Sixteen-odd questions on a nanobody and its targetPlease discard the title above, which gives away the number of trials. The document starts below.

Questions on a nanobody and its bacterial target

The target is a YhcH/YjgK/YiaL family protein from the Tenebrionibacter/Tenebrionicola group.

Target sequence: MIVGNILAPLHWLPVTVRQAIERFKVNKIRERPGGRYAIDGDRLFVLISDDMTEPREARLAEYHMHYLEIHIVLDGREGIAFSCHPAGHAGNNWLVENDVVFIAEGQQEKILILEPDDFAIFWPGEVYKPLCAVDEPARLRKAIIKMWVK

Starting binder, a nanobody numbered sequentially along its chain: QVQLVESGGGLVQPGGSLRLSCAASGSISYYSIMGWYRQAPGKQRELVAHITRTWSAKYADSVKGRFTISRDNAKNTVYLQMNSLKPEDTAVYYCNEGRIVPRGGKVYLDEEYASWGQGTQVTVSS

The two are predicted to dock like this:
Amino acid sequence: MIVGNILAPLHWLPVTVRQAIERFKVNKIRERPGGRYAIDGDRLFVLISDDMTEPREARLAEYHMHYLEIHIVLDGREGIAFSCHPAGHAGNNWLVENDVVFIAEGQQEKILILEPDDFAIFWPGEVYKPLCAVDEPARLRKAIIKMWVK
Amino acid sequence: QVQLVESGGGLVQPGGSLRLSCAASGSISYYSIMGWYRQAPGKQRELVAHITRTWSAKYADSVKGRFTISRDNAKNTVYLQMNSLKPEDTAVYYCNEGRIVPRGGKVYLDEEYASWGQGTQVTVSS
Repeated sequence: MIVGNILAPLHWLPVTVRQAIERFKVNKIRERPGGRYAIDGDRLFVLISDDMTEPREARLAEYHMHYLEIHIVLDGREGIAFSCHPAGHAGNNWLVENDVVFIAEGQQEKILILEPDDFAIFWPGEVYKPLCAVDEPARLRKAIIKMWVK
Repeated sequence: QVQLVESGGGLVQPGGSLRLSCAASGSISYYSIMGWYRQAPGKQRELVAHITRTWSAKYADSVKGRFTISRDNAKNTVYLQMNSLKPEDTAVYYCNEGRIVPRGGKVYLDEEYASWGQGTQVTVSS
């Protein structure tokens, strides 16, 4: 997990992650309507979405097995709960074929508060709970850069 | 429960294309898996493709490379683009919202609360 701001120097990020953020900026994807925008087919793409945040207790935690996700707030504020503890064994979860595991109960959650241009990067296996309300449920515009990693 | 309405089916020649749409009457649950299934006469209903809200998609082997699932979350609509159609693709196509249920700290697909559309006929014939 890495937290930062897309307007700050990014030379310390892993090269592939830094390049993904730069391609997001250069292609002006942040200005586009809600939808999916491929940078490199299914291996690298951006989702633009408008969402409503919800109370943290109403959200499920999640992790992915193959996609790295870069969550970038574009407008509004997002709470993202996370755990520093490793994910448990997934078992025979049929959602694994969709590259997602949802967790109903998190343990020892910590909270990020992201403002516009802030980002949080989650590698495969890292547990987080997005779309948490900071104060009251509110509108949020965000980008998610999805990058396939093995 | 949302109501799902499919459209875009019809008669097409082999090698042709169709685009199916599935419109939901209300908001699709954030955690739902949206999918397309099909049933040919005398056969069991089979998965064609499904997709998460964050665009993790899976396809049946028989349609990979020819069909593409997509969704417009703002419009609560799921699409199936079908290219290079074959007679074997002839079936009634159904849209589905698969809801997940938390149980014992894990989550499962709840078939009991799944929503299904009425179906749309796709016929591939010369």

Every structure and every change in binding described here is computed by a model; none of it was measured.

1. Could you give me your best estimate of whether Y30I, in CDR1 of the starting binder, strengthens, weakens or preserves binding to the target? Prediction: Weakens, by this estimate, and by a wide margin. The binder's Y30 lies against the target's R59 and L131. I30 keeps R59 and meets the target's E54 but loses L131, and the whole pose shifts. The backbone hydrogen bond from the binder's T54 to the target's K146 also goes, while the binder's R53 moves close to the target's R59, which carries the same charge. A likely reason is that isoleucine is smaller and lacks tyrosine's aromatic ring. The starting binder remains the parent sequence.

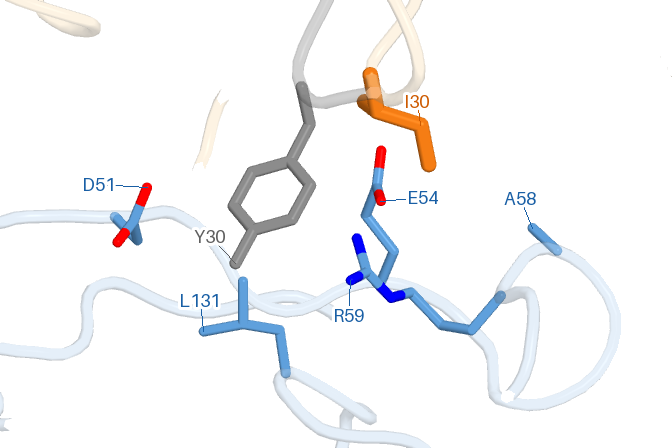
Close-up of Y30I, with the old side chain gray, the new one orange, and target residues including E54, R59 and L131 blue. Here and below, any dashes link polar atoms that lie close in one sampled model; the description keeps to bonds found in a majority of the models.

2. Is the S56R variant, changed in CDR2, a stronger or weaker binder than the parent sequence? Prediction: Weaker, and by a large step. In the parent, the side chain of the binder's S56 hydrogen-bonds to the backbone of the target's N98 and rests against that residue. With R56, the model does not settle on a reliable placement, so there are no new contacts to interpret. One plausible inference is that a long, charged side chain is too bulky for a spot that a small serine fills. The parent sequence is unchanged.

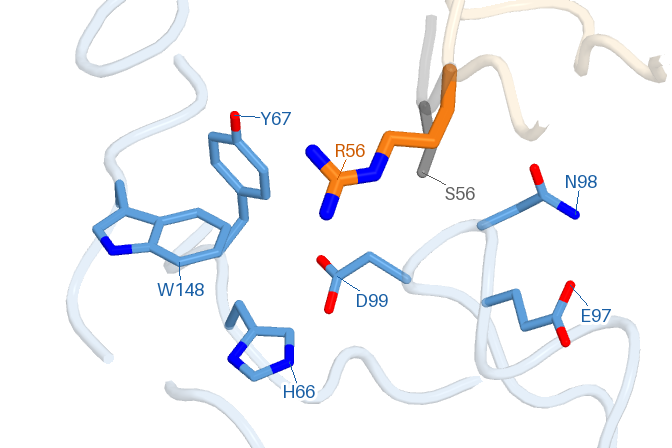
Close-up of S56R, with target residues including E97, N98 and D99.

3. Evaluate how P102K, in CDR3, affects this binder compared with the parent sequence. Prediction: It probably outperforms the reference, by a clear amount. The binder's P102 only grazes the target's A104. The side chain of K102 hydrogen-bonds to the backbone of the target's E57 and R59, and it also lies against L60 and A104. Nearby, the binder's V107 gains contact with the target's L60 and A104, though I33 lets go of the target's W94. The probable benefit is that lysine is long and polar, so it can make hydrogen bonds that proline's side chain cannot. P102K is carried forward into the parent sequence.

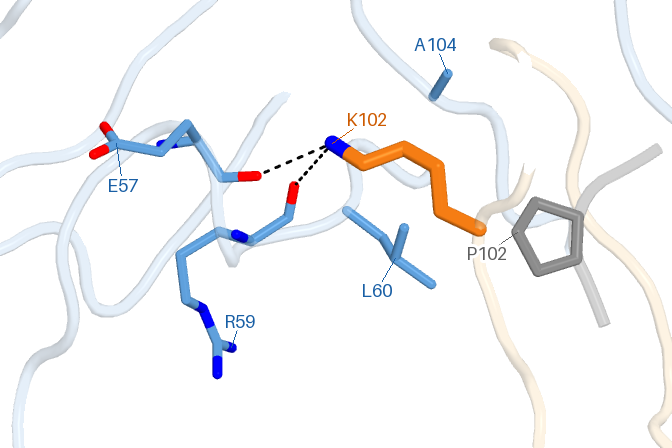
Close-up of P102K, with the target's E57, R59, L60 and A104.

4. I only have budget for variants that improve binding. Does A57D, in CDR2, qualify? Prediction: It doesn't; binding is expected to go down, by a clear amount. The binder's A57 sits at the edge of the interface, lightly touching the target's E97 and N98. D57 keeps only the light touch on N98. Around it, the binder's W55 loses the target's F45 and S56 loses V100. The new negative charge may be unwelcome near the target's E97, which is also acidic. The mutation is dropped.

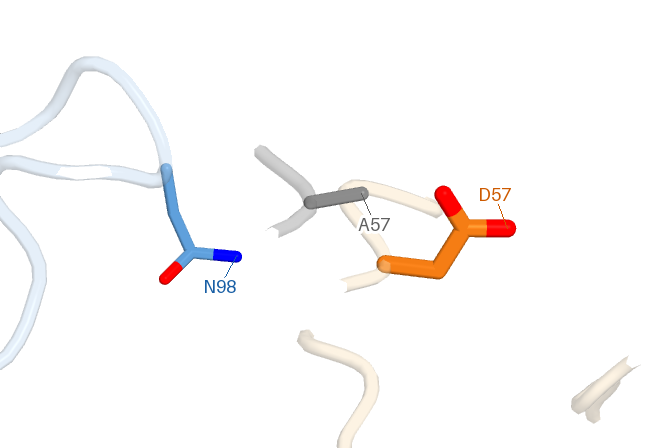
Close-up of A57D, with the target's N98.

5. After Y31R in CDR1, T54H in CDR2 and Y108T in CDR3, made together, how well does this binder bind? Prediction: Probably much less well than before. The binder's Y31 hydrogen-bonds to the target's R59 and to the backbone of L60, and lies against R59, L60 and F102. R31 keeps only L60 and bonds instead to the backbone of A58. H54 trades the parent's backbone bond to the target's K146 for a bond to E62, while T108, like Y108, just grazes W94. Placing an arginine near the target's positively charged R59 may contribute, but the three mutations cannot be separated. The parent sequence stands.

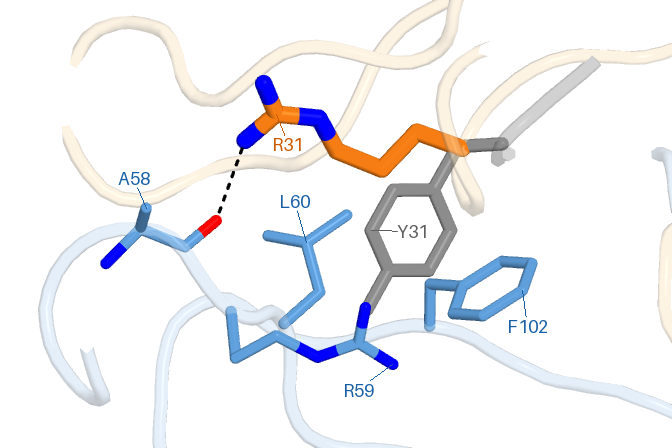
Close-up of Y31R, with the target's A58, R59, L60 and F102.

6. Could you give me your best estimate of whether R53S, in CDR2, strengthens, weakens or preserves binding? Prediction: Weakens, by this estimate, and heavily. The binder's R53 forms a salt bridge with the target's D51; S53 has no steady contact with the target at all. The binder's Y30 picks up a hydrogen bond to the target's E62 and contact with F102, but T54 loses its backbone bond to K146. The likeliest reason is the missing positive charge opposite D51, which uncharged serine cannot replace. The parent sequence keeps R53.

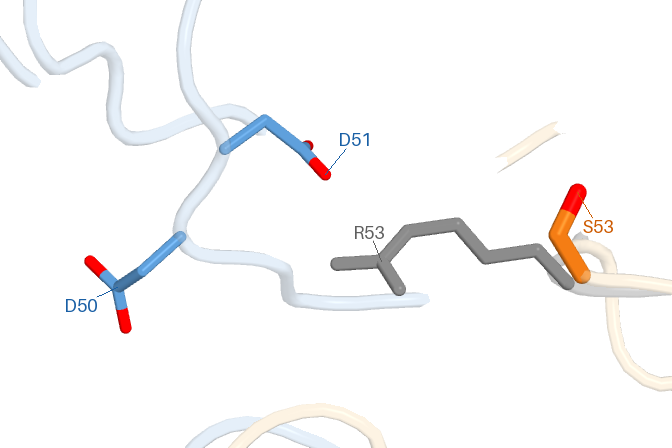
Close-up of R53S, with the target's D50 and D51.

7. Is the V107N variant, changed in CDR3, a stronger or weaker binder than the parent sequence? Prediction: Weaker, by a clear amount. The binder's V107 nestles among the target's L60, F102, I103 and A104, and its backbone hydrogen-bonds to N92. N107 holds none of these steadily, and the pose shifts. The binder's S56 loses its contacts with the target's N98, while I33 gains contact with that same residue. It seems likely that a polar side chain suits this mostly greasy patch less well than valine does. V107 stays in the parent sequence.

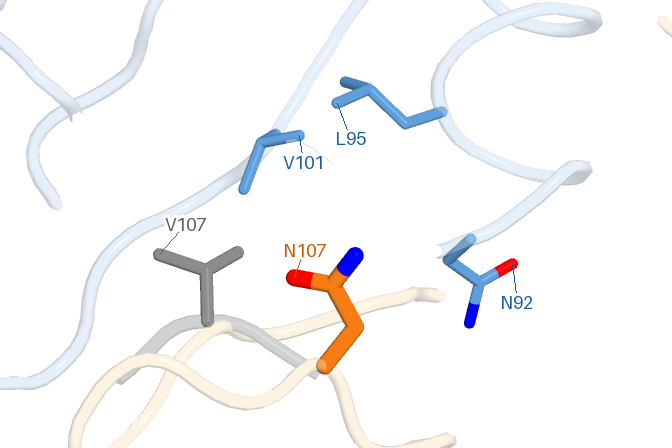
Close-up of V107N, the old binder laid onto the new pose, with the target's N92, L95 and V101.

8. Evaluate how S56K, in CDR2, affects this binder compared with the parent sequence. Prediction: It probably underperforms the reference, by a large amount. In the current parent, the binder's S56 hydrogen-bonds with the target's N98 through both its backbone and its side chain, and touches N98 and V100. K56 still lies against N98, but both hydrogen bonds and the V100 contact are gone. The backbone bond from the binder's T54 to the target's K146 disappears too. Again, a long, charged side chain appears to fit poorly where a small one sits well. The parent sequence is unchanged.

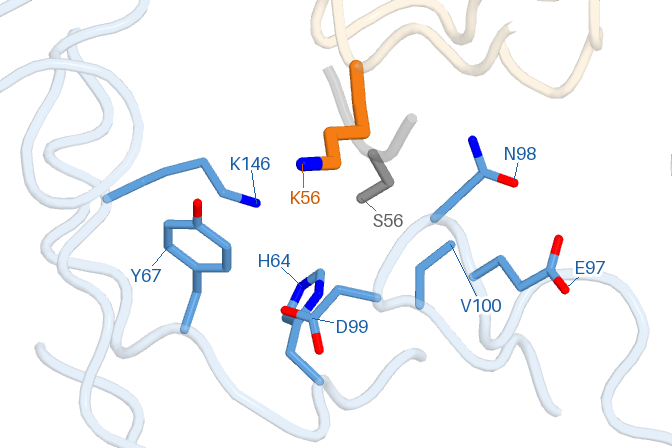
Close-up of S56K, with target residues including E97, N98 and V100.

9. I only have budget for variants that improve binding. Does Y30I, in CDR1, qualify now that the parent sequence carries K102? Prediction: It doesn't; binding is expected to go down, and a long way. I30 still touches the target's R59 but no longer reaches L131, and the binder's S56 loses the target's V100. No shift of the whole pose is seen this time, yet the loss is again large. That fits the idea that tyrosine's larger, aromatic side chain is what this position needs. Y30 stays.

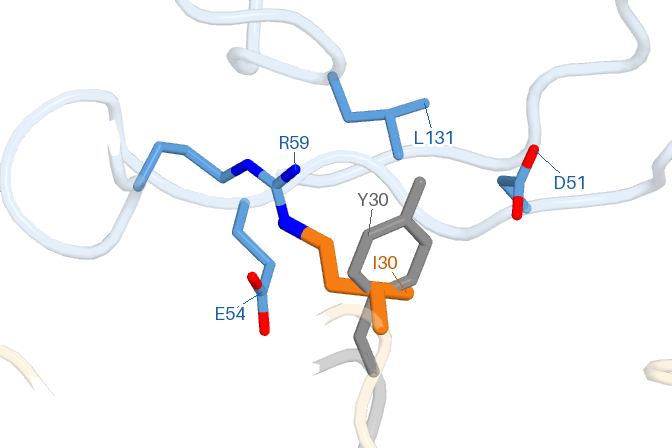
Close-up of Y30I in the newer parent, with the target's D51, E54, R59 and L131.

10. After Y31D in CDR1, H50Q in CDR2 and I100S in CDR3, made together, how well does this binder bind? Prediction: Probably less well than before, by a clear amount. D31 gains a salt bridge with the target's R59 but loses contact with F102. Q50 gives up the parent's hydrogen bond to the target's N98 and rests on W94 instead. S100 loses F102 and merely grazes L60. The pose shifts, and the binder's Y30 comes away from R59 and L131. The new salt bridge apparently does not make up for the lost greasy contact, though no single mutation can be blamed. The parent sequence stands.

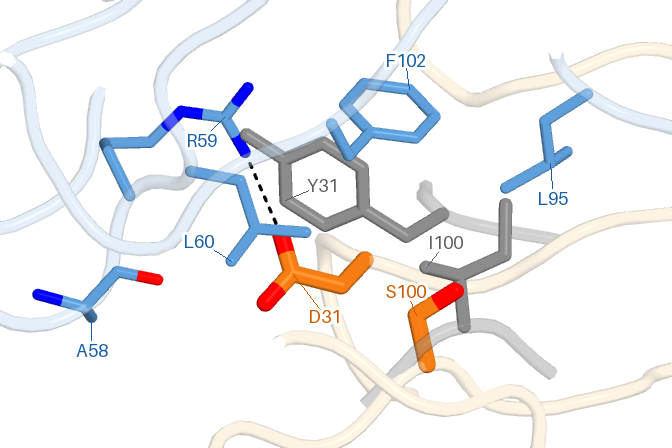
Close-up of Y31D and I100S, with the target's A58, R59, L60, L95 and F102.

11. Could you give me your best estimate of whether I33Y, in CDR1, strengthens, weakens or preserves binding? Prediction: Preserves it, by this estimate. The binder's I33 lies against the target's L95, and Y33 does the same. The only other change is that the binder's V107 loses the target's L60. The two side chains differ in size and aromaticity, but both can offer a greasy surface to L95, which may be why little changes. With no gain to keep, the parent sequence retains I33.

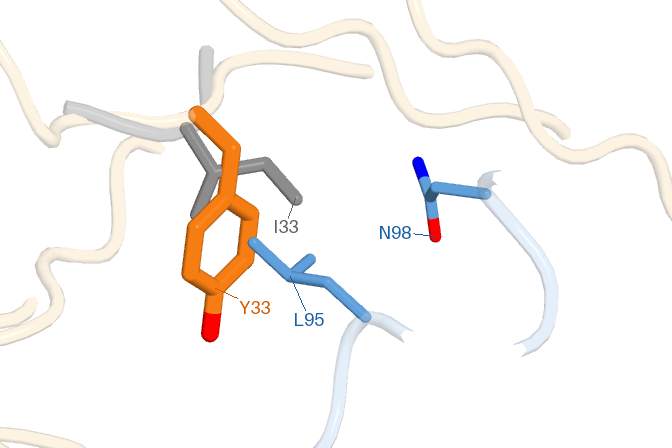
Close-up of I33Y, with the target's L95 and N98.

12. Is the A57I variant, changed in CDR2, a stronger or weaker binder than the parent sequence? Prediction: Stronger, by a clear amount. The contacts do not show why. The binder's A57 lightly touches the target's E97 and N98, and I57 touches the same two residues just as lightly, with no other contact gained or lost. Isoleucine is larger and greasier than alanine, but nothing listed at the interface turns that into a visible advantage. A57I joins P102K in the parent sequence.

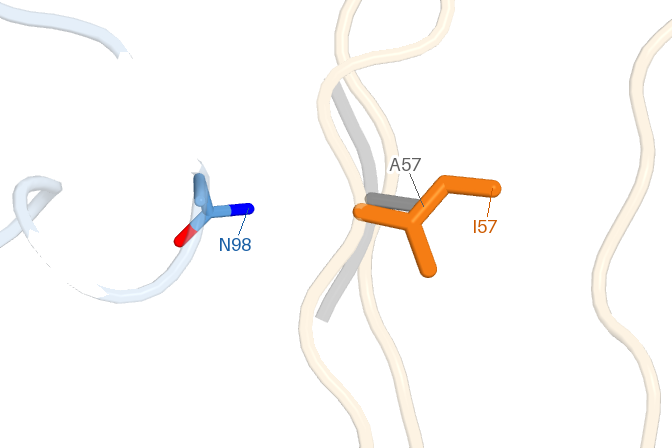
Close-up of A57I, with the target's N98.

13. Evaluate how S56G and K58N in CDR2 and G98V in CDR3, made together, affect this binder compared with the parent sequence. Prediction: The trio probably outperforms the reference, by a clear amount. G56 keeps the backbone hydrogen bond to the target's N98 but loses the side-chain bond and the contact with V100. N58 still touches the target's E97 without the salt bridge that K58 made. V98, like G98, has no steady contact. Elsewhere, the binder's H50 gains a backbone bond to N98, I33 reaches L95 and I100 reaches L60. These gains may outweigh the losses, but the credit cannot be divided. All three mutations are carried forward.

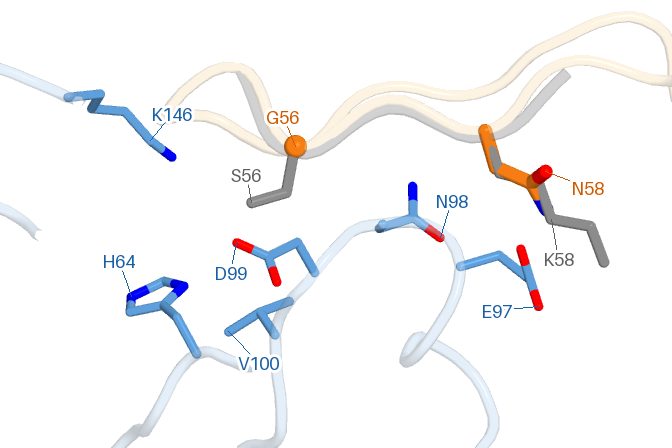
Close-up of S56G and K58N, with target residues including E97, N98 and V100.

14. I only have budget for variants that improve binding. Does I57A, which restores the original CDR2 residue, qualify? Prediction: It doesn't; binding is expected to go down, by a clear amount. A57 grazes only the target's N98, where I57 also brushed E97. This time the surroundings move: the binder's H50 and T54 lose their backbone bonds to the target's N98 and K146, and W55 leaves R36, although W55 gains a backbone bond to N98. The larger isoleucine may help hold this loop in place. I57 stays.

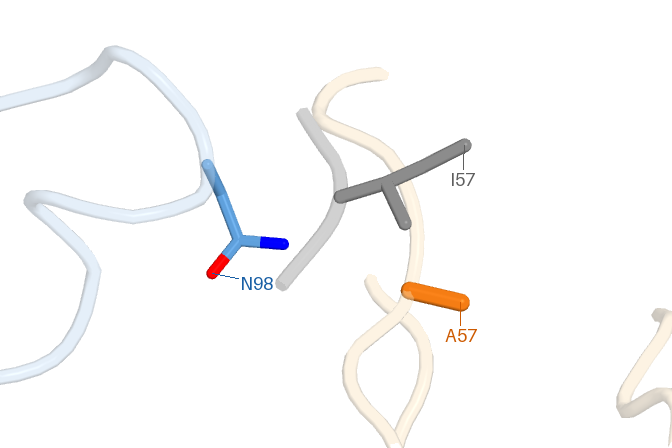
Close-up of I57A, with the target's N98.

15. After R53K, in CDR2, how well does this binder bind? Prediction: Probably much less well than before. K53 keeps the salt bridge with the target's D51, so charge alone does not account for the drop. The binder's H50 and T54 lose their backbone bonds to the target's N98 and K146, and W55 gives up R36 while gaining V100. Arginine's larger charged group may suit this spot better than lysine's, but the contacts leave that uncertain. R53 stays in the parent sequence.

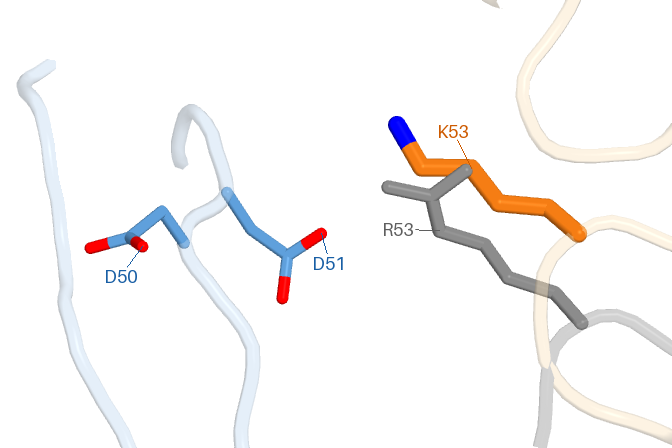
Close-up of R53K, with the target's D50 and D51.

16. Could you give me your best estimate of whether Y31W in CDR1, with K102I and L109I in CDR3, strengthens, weakens or preserves binding? Prediction: Weakens, by this estimate, and by a wide margin. W31 still lies against the target's R59, L60 and F102 but loses both of Y31's hydrogen bonds. I102 keeps L60 and A104 but not the bond to the backbone of E57. I109 holds W94 and adds L95. The lost polar contacts are a plausible cause, though the three mutations cannot be told apart. The parent sequence stays as it was.

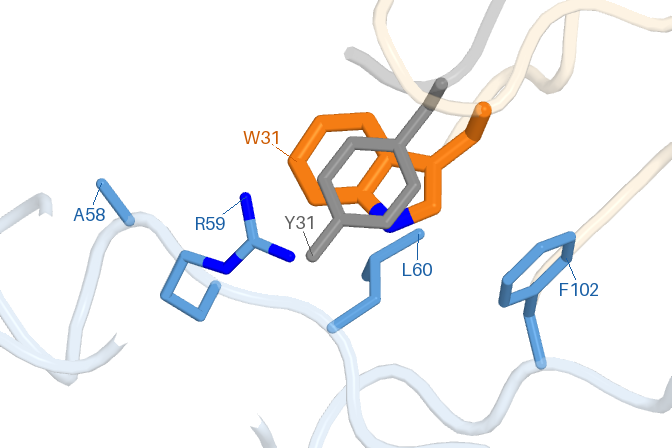
Close-up of Y31W, with the target's A58, R59, L60 and F102.

Which sequence is the overall best? It is the parent sequence as it now stands, carrying S56G, A57I, K58N, G98V and P102K, and it is predicted to bind far better than the starting binder.

Final binder: QVQLVESGGGLVQPGGSLRLSCAASGSISYYSIMGWYRQAPGKQRELVAHITRTWGINYADSVKGRFTISRDNAKNTVYLQMNSLKPEDTAVYYCNEVRIVKRGGKVYLDEEYASWGQGTQVTVSS

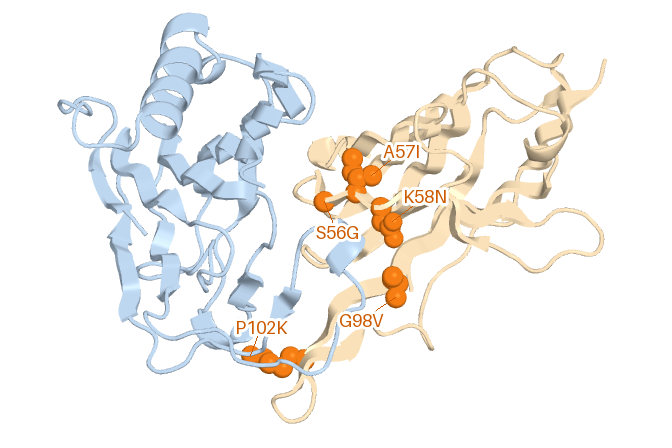
The whole final complex, with the target pale blue, the binder pale orange, and the side chains that differ from the start shown as orange spheres.

What does this target want from a binder? The predictions favor a tyrosine at binder position 30, against the target's R59 and L131; isoleucine costs a great deal in both parents tried. They favor arginine at 53, facing the target's D51. Serine loses the salt bridge and lysine keeps it, yet both fall far behind, so a positive charge alone is not enough.

In CDR3, the predictions favor a greasy side chain at 107, among the target's L60, F102, I103 and A104, and advise against asparagine there. At 102, a long side chain that can hydrogen-bond to the target's backbone near E57 looks better than proline. Tyrosine at 31 combines hydrogen bonds with contact to R59, L60 and F102, and every replacement tried there did worse, but always alongside other mutations.

Near the target's N98, position 56 looks best kept small: arginine and lysine are both predicted to be costly, while glycine appears only in a favorable group. At 57, isoleucine is favored over alanine, and aspartate is best avoided. Position 33 seems tolerant, since isoleucine and tyrosine come out about equal. W55 touches the target's R36, F45 and L47 in the final model, but it was never varied, so its importance remains untested.